Mutational analysis of a nanobody against a Brochothrix DUF779 protein

The target is a DUF779 domain-containing protein from Brochothrix, possibly a single domain of it. The site combines a helix, adjoining loops and several strands.

Target sequence: MKVTDEAQAFLAPILAAYEALDTICVFDSSCDCGSEHGDATHHHLSLSLEAPLPDDIVMPINGHLNVAWNKELNEKVANIIIDYNDAGLFVRQ

Starting nanobody sequence: DVQLQASGGGSVQAGGSLRLSCVASQNIPDYFALGWYRQVPGSQRERVALIELGITLYAGSVEGRFTISRDNAKNSIYLQMNNLKPEDSAVYYCRASDSDDYWGQGTQVTVSS

Modelled complex:
């Protein structure tokens, strides 16, 4: 897992303004959405700023930011990149 | 110290609707993640719907069927649950979280086929 410099730069002022926020949670938000291209399930991961759930894995990124996820997602999150663009924070491979 | 009281659970047939309510003992700042989580016995608690910094997020399994909302005048958040399915049966908890973590007592939702 990697958090890009762009994502860290986006988060820095938010974390500074809200000292109680220090964690991005990654969770499975896959949906069973219809598609004319034959795939009824869209696999994706979503991000939230909240305290980890009690059994989450917590990984420090720097002195101001942690990432947390459910251990059942270990394989799905192993190679993800948390990035930032004009649409906001997003997860990519 | 924030206290959360969840209510509105019950038993319904598949396709039915329920509205959950969660009342906070005081106003919650907008930078808290406010939301609903659910748990089936023997499983981990999972995220259902969140409001954070004016943005709503949903688990994919409930998107388009569930709607989270907030009423600041009543210190309340709500979960409107439409087109309920048997797999939505769980105890639903409301939560207010930043580095501090506050949970409601939970309310049971049971959906029969």
């Amino acid at each position: 897992m990697k958090v890009t410099d762009e994502a860290q730069a986006f988060l820095a002022p938010i974390l500074a303004a809200y000292e109680a926020l220090d964690t991005i949670c990654v969770f499975d938000s896959s949906c069973d959405c219809g598609s004319e291209h034959g795939d009824a399930t869209h696999h994706h991961l979503s991000l939230s700023l909240e305290a980890p759930l009690p059994d989450d894995i917590v990984m420090p990124i720097n002195g101001h930011l942690n990432v947390a996820w459910n251990k059942e997602l270990n394989e799905k999150v192993a190679n993800i990149i948390i990035d930032y663009n004009d649409a906001g924070l997003f997860v990519r491979q | 110290d924030v206290q959360l009281q969840a209510s509105g659970g019950g038993s319904v047939q598949a396709g039915g609707s329920l509205r959950l309510s969660c009342v906070a003992s005081q106003n919650i700042p907008d930078y808290f993640a406010l939301g609903w989580y659910r748990q089936v016995p023997g499983s981990q608690r999972e995220r259902v719907a969140l409001i954070e910094l004016g943005i709503t997020l949903y688990a994919g399994s409930v998107e388009g069927r569930f709607t989270i909302s907030r009423d600041n005048a009543k210190n309340s958040i709500y979960l409107q649950m439409n087109n309920l399915k048997p797999e939505d049966s769980a105890v639903y908890y409301c939560r207010a979280s930043d580095s501090d973590d506050y949970w409601g007592q939970g309310t049971q939702v049971t959906v029969s086929s």

All structures and binding outcomes reported here come from computation, and none is measured. Numbering is sequential along each chain rather than by an antibody scheme.

At the start, binder Arg47 and Arg95 form salt bridges with target Glu50, and binder Tyr37 hydrogen-bonds to it. Binder Tyr37, Arg47 and Trp103 lie against target Leu53, while CDR3 meets target Ala20, Ala51 and Pro52. Every mutation is made in the binder, and each mutant is compared with the incumbent, the best design so far.

(1) The Ser97 to Val mutant has lower predicted affinity than the starting design. In CDR3, Ser97 hydrogen-bonds to the backbone of target Ala51. Valine is branched and lacks a hydroxyl, which may explain the loss, although the mutant yields no reliable pose.

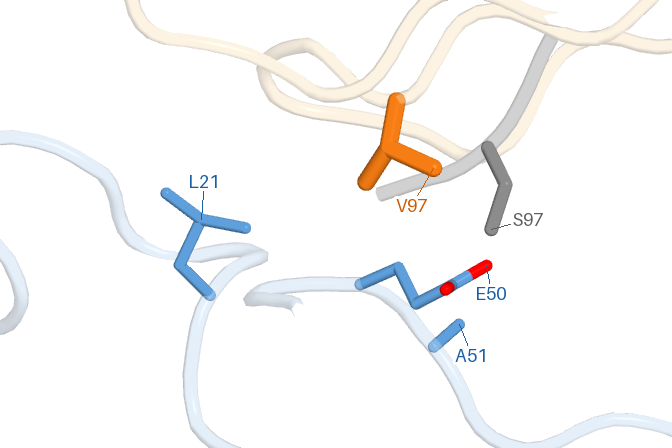
Ser97 to Val near target Leu21, Glu50 and Ala51, with the old side chain gray, the new one orange and target residues blue. Only one of the repeated predictions is pictured each time, with dashes for its possible hydrogen bonds; the text follows the consensus of the predictions, so the two can differ.

(2) The predicted effect of Asp98 to Gly on affinity is beneficial, and the mutation is retained. Asp98 rests on target Ala20 and shares a backbone hydrogen bond with target Ala51, whereas glycine only grazes target Ala20 and Leu21. Binder Ser97 gains contact with target Glu50, but binder Ala33 and Ser99 lose contacts. These changes do not explain the gain; glycine may relieve strain in CDR3.

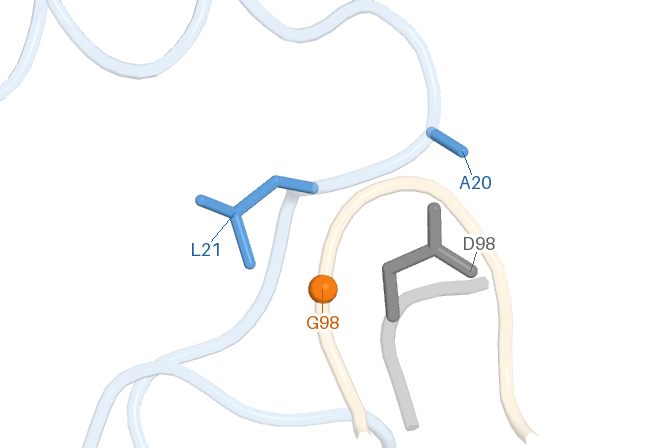
Asp98 to Gly beside target Ala20 and Leu21.

(3) Consider Tyr31 to Leu with Tyr58 to Arg. The pair is predicted to help binding, and both are carried forward. In CDR1, leucine lies against target Tyr18 as tyrosine did. In CDR2, either residue at position 58 makes only marginal contact around target Ser29. Neither mutation can be credited alone.

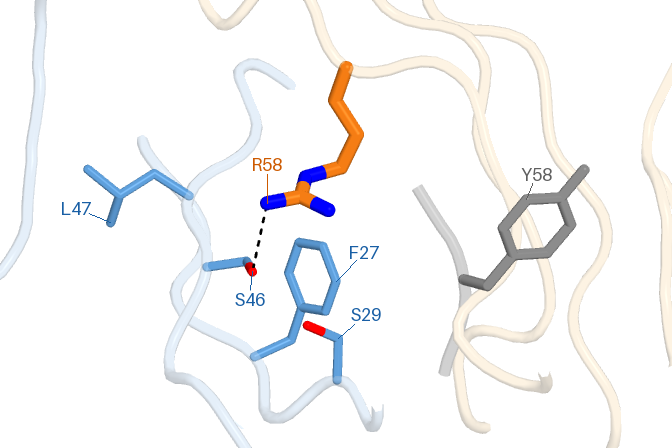
Tyr58 to Arg near target Phe27 and Ser29, with the old binder laid onto the new pose.

(4) Carrying Ser99 to Asn, the binder forms a stronger predicted interaction and becomes the incumbent. Serine scarcely reaches the target. Asparagine lies against target Tyr18 and Glu19 and hydrogen-bonds to the backbone of target Glu19 and Ala20, suggesting that its longer, polar side chain suits this loop. The backbone of binder Leu31 also gains a bond to target Tyr18.

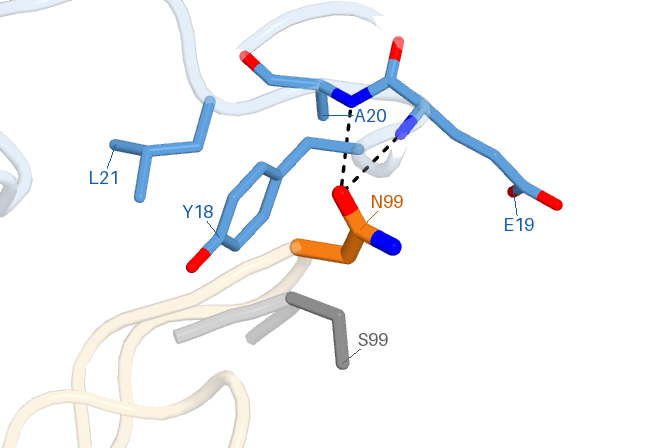
Ser99 to Asn beside target Tyr18, Glu19 and Ala20.

(5) The Leu50 to Gln mutant has far lower predicted affinity than the incumbent. This CDR2 leucine only brushes target Ser48 and Glu50. Glutamine and binder Glu52 both gain hydrogen bonds to target Ser48, while binder Leu31 loses its bond to target Tyr18. The new bonds may not repay the cost of partly burying a polar amide.

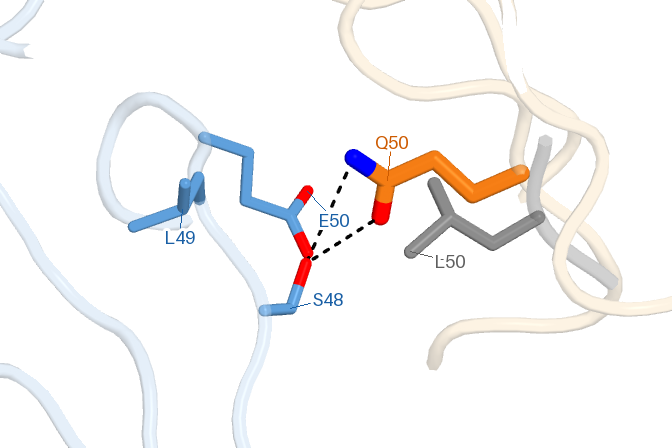
Leu50 to Gln near target Ser48, Leu49 and Glu50.

(6) The computed effect of Leu31 to Pro on affinity is detrimental. Leucine's packing and backbone bond with target Tyr18 disappear, as does the bond from binder Ser97 to target Ala51. Proline restricts the backbone and may reshape CDR1. Binder Phe32 now meets target Tyr18, Leu21 and Leu49, apparently without compensating.

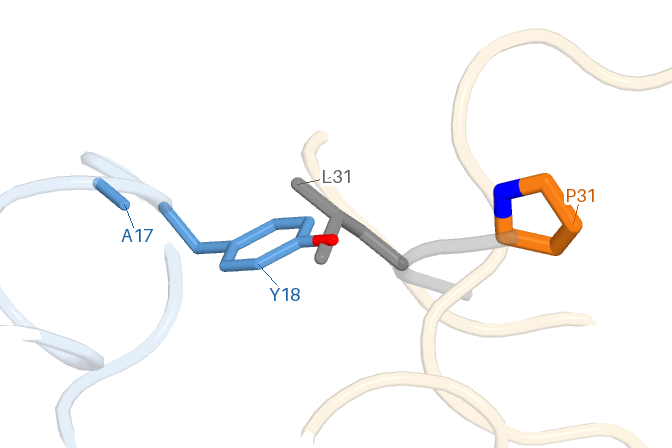
Leu31 to Pro beside target Ala17 and Tyr18.

(7) Consider Asn99 to Tyr. It is predicted to hurt binding severely. Tyrosine rests on target Ala20 but makes neither of asparagine's hydrogen bonds to the loop backbone, and binder Leu31 and Ser97 also lose hydrogen bonds. The ring is probably too large to place a polar group where the amide sat.

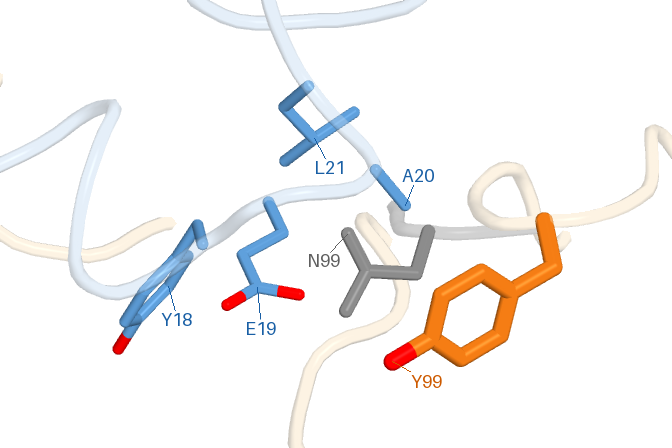
Asn99 to Tyr near target Tyr18, Glu19 and Ala20.

(8) Carrying Leu31 to Phe, the binder forms a much weaker modelled interaction than the incumbent. Phenylalanine still meets target Tyr18, but the backbone bond is lost, along with packing between binder Gln44 and target Asn70. A rigid ring may fit less well than leucine, though these modest changes hardly explain so large a drop.

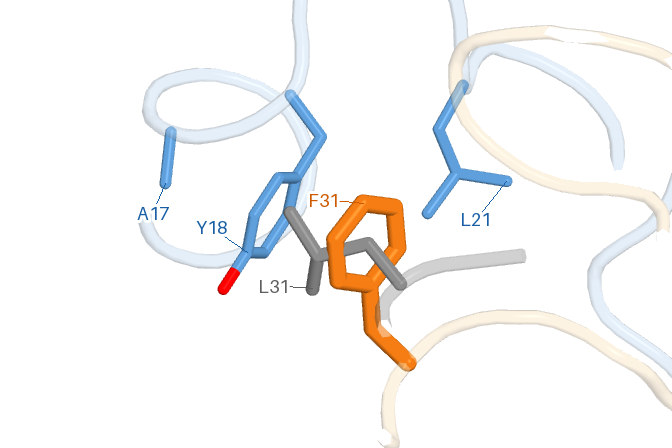
Leu31 to Phe beside target Ala17, Tyr18 and Leu21.

(9) The Arg95 to Met mutant has far lower predicted affinity. In CDR3, Arg95 pairs with target Glu50 and hydrogen-bonds to the backbone of target Ala51 and Pro52. Methionine's side chain offers neither charge nor hydrogen-bond donors, a likely cause, although the mutant cannot be placed with confidence.

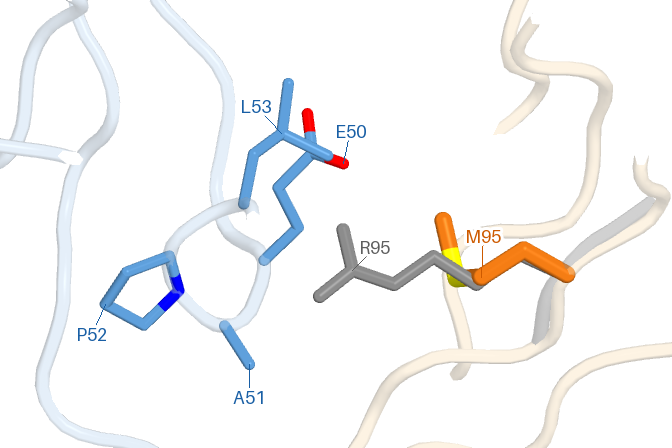
Arg95 to Met, laid onto the earlier design's pose, near target Glu50, Ala51 and Pro52.

(10) The expected effect of Leu31 to Met with Asn99 to Arg is strongly detrimental to affinity. Both original residues contact target Tyr18, and Asn99 also bonds to the adjacent target backbone. Longer, flexible side chains may disrupt this arrangement, but the pose is uncertain and the two effects cannot be separated.

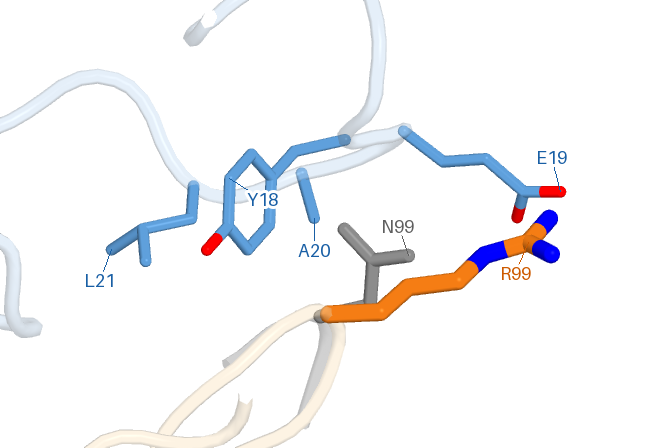
Asn99 to Arg, laid onto the earlier design's pose, near target Tyr18, Glu19 and Ala20.

(11) Consider Arg95 to Phe. It is predicted to hurt binding greatly, and no dependable pose emerges. The ring cannot reproduce arginine's salt bridge to target Glu50 or its hydrogen bonds. Together with the methionine result, this suggests that hydrophobic bulk is no substitute for the guanidinium group.

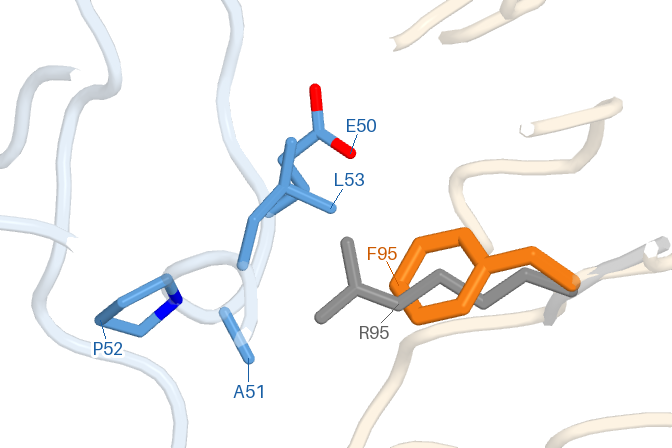
Arg95 to Phe, laid onto the earlier design's pose, near target Glu50, Ala51 and Pro52.

(12) Carrying Glu52 to Gln, the binder forms a stronger predicted interaction, and the mutation is kept. This CDR2 residue stays against target Leu49 and adds a hydrogen bond to its backbone, plausibly because an amide can donate where a carboxylate cannot. Binder Leu31 gains packing with target Ile14 and Leu21. Among other shifts, it loses its backbone bond to target Tyr18, which therefore seems dispensable.

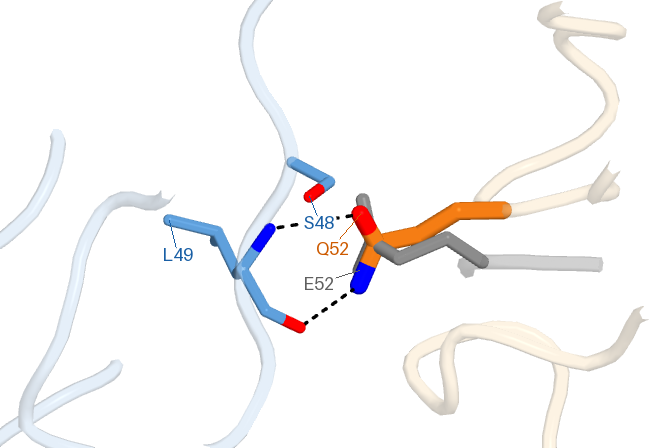
Glu52 to Gln beside target Ser48 and Leu49.

(13) The mutant combining Phe32 to Ile, Ile55 to Lys and Leu57 to Met has higher predicted affinity and becomes the incumbent. Ile32 meets target Tyr18, where phenylalanine had no stable contact, and Lys55 just reaches target Leu89. Met57 keeps leucine's contact with target Phe27 and adds target Ser46, while binder Leu50 settles against target Phe27 and Ser48. Broader packing may underlie the gain, but no single mutation is isolated.

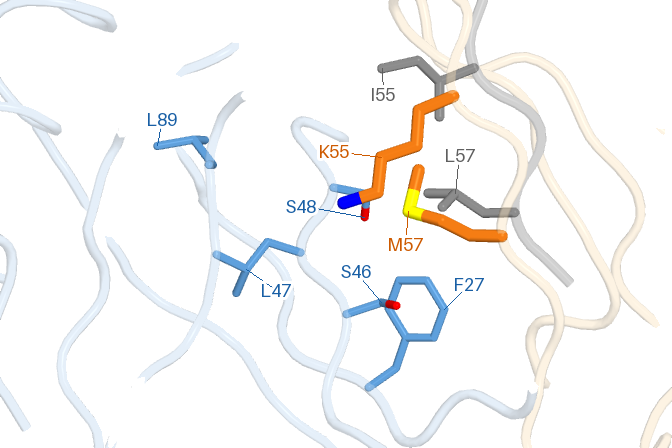
Leu57 to Met and Ile55 to Lys near target Phe27, Ser46 and Leu89.

(14) The predicted effect of Gly98 to Val on affinity is detrimental. Neither residue makes much contact, but neighbouring binder Asn99 loses its packing with target Tyr18 and both hydrogen bonds, despite gains at binder Ile32 and Arg95. Since glycine outperforms both aspartate and valine, its small size or flexibility probably helps position CDR3.

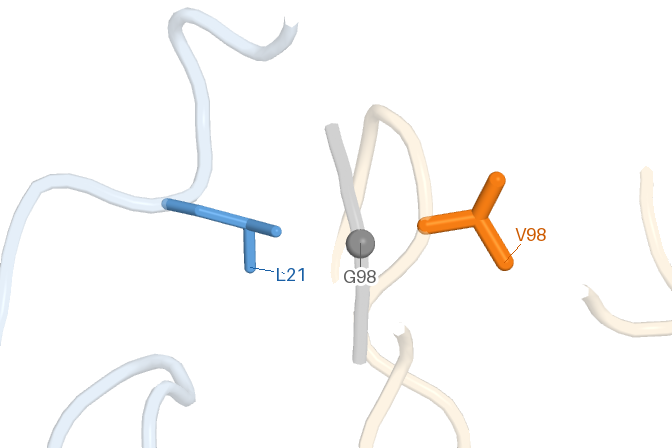
Gly98 to Val beside target Leu21.

(15) Consider Ile32 to Arg, Leu50 to Val and Arg58 to Asn together. They are predicted to hurt binding. Arg32 loses isoleucine's contact with target Tyr18, and the shorter Val50 only skims target Phe27 and Ser48. In the incumbent, Arg58 bonds through its backbone to target Ser29 and Ser30 and forms a salt bridge with target Asp32; asparagine keeps only the backbone bonds. Lost strand packing and charge pairing are plausible causes, but remain unseparated.

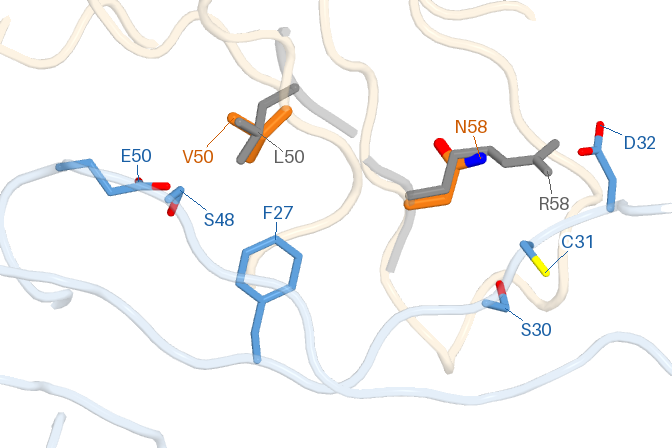
Arg58 to Asn and Leu50 to Val near target Phe27, Ser30, Asp32 and Ser48.

(16) Carrying Leu53 to Met, the binder forms a predicted interaction that roughly matches the incumbent's, and the mutation is not retained. This CDR2 side chain exchanges a glancing contact with target Phe10 for one with target Leu49, consistent with a peripheral position. Binder Glu63 gains contact with target His43 without evident benefit.

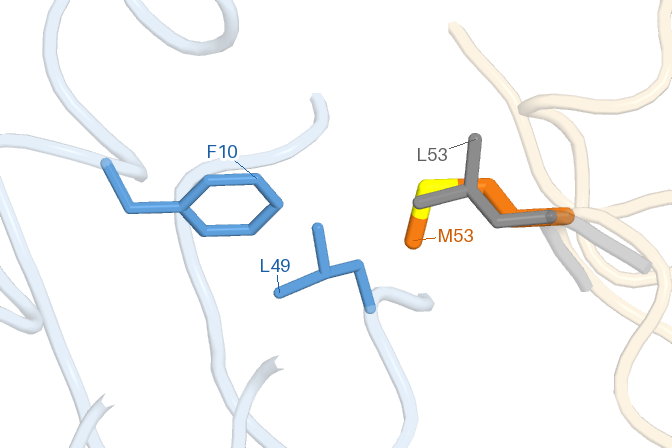
Leu53 to Met near target Phe10 and Leu49.

(17) The Thr56 to Pro mutant has predicted affinity similar to that of the incumbent, which stays in place. Neither residue contacts the target consistently, and this part of CDR2 appears to tolerate proline's constraint.

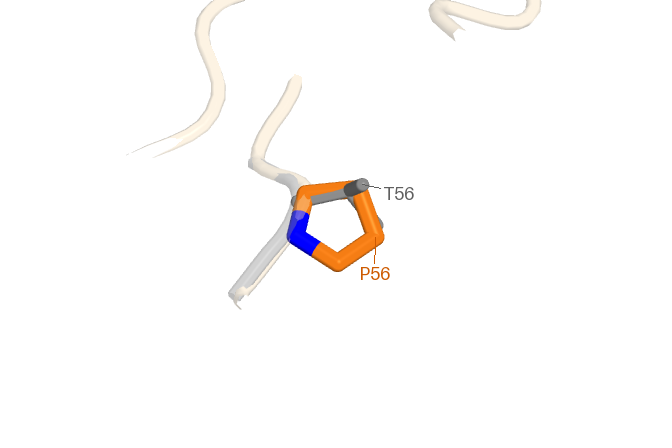
Thr56 to Pro, with no target residue close enough to be drawn.

(18) For Ile32 to Tyr, essentially no effect on affinity is expected, and isoleucine stays. Tyrosine gives up the contact with target Tyr18, and binder Asn99 loses packing with target Ala20, while binder Gln44 gains a hydrogen bond to target Asn70. Either these changes balance or packing from position 32 contributes little.

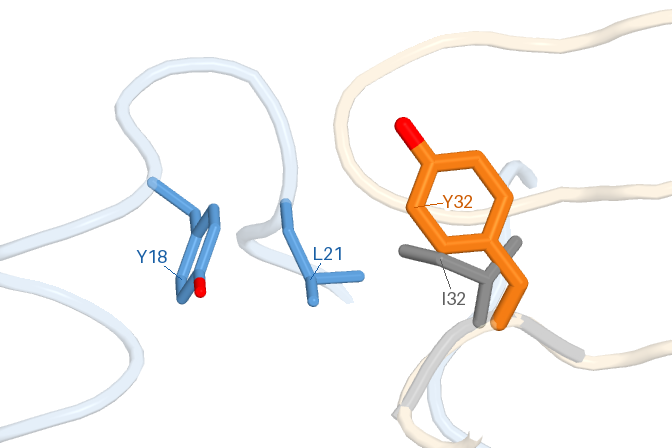
Ile32 to Tyr near target Tyr18 and Leu21.

The best design is mutant 13, which carries Tyr31 to Leu, Phe32 to Ile, Glu52 to Gln, Ile55 to Lys, Leu57 to Met, Tyr58 to Arg, Asp98 to Gly and Ser99 to Asn. Its predicted binding is far better than that of the start, and its interface is modelled with confidence.

Final sequence: DVQLQASGGGSVQAGGSLRLSCVASQNIPDLIALGWYRQVPGSQRERVALIQLGKTMRAGSVEGRFTISRDNAKNSIYLQMNNLKPEDSAVYYCRASGNDDYWGQGTQVTVSS

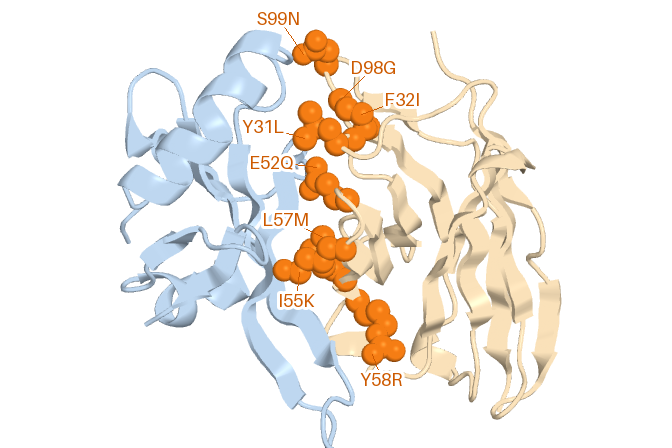
The final complex, with the target pale blue, the binder pale orange and side chains that differ from the start as orange spheres.

The predictions favor a binder that meets target Glu50 with positive charge and the adjacent backbone with hydrogen bonds, through binder Arg95 and Ser97. Framework Tyr37, Arg47 and Trp103 complete this patch and cover target Leu53, although they are untested. Compact amides at binder positions 52 and 99 suit the target backbone at Leu49 and at Glu19 and Ala20, respectively, with glycine preferred at binder position 98.

They also favor aliphatic packing, with binder Leu31 against target Ile14, Tyr18 and Leu21, and binder Leu50 against target Phe27. Binder Met57 extends that surface and binder Arg58 pairs with target Asp32, though both are tested only in combination. Binder positions 53 and 56 tolerate the changes tried, and position 32 accepts tyrosine. The predictions argue against hydrophobic replacements at binder positions 95 and 97, valine at 98, bulky residues at 99, proline or phenylalanine at 31, and glutamine at 50, even though that last change adds hydrogen bonds.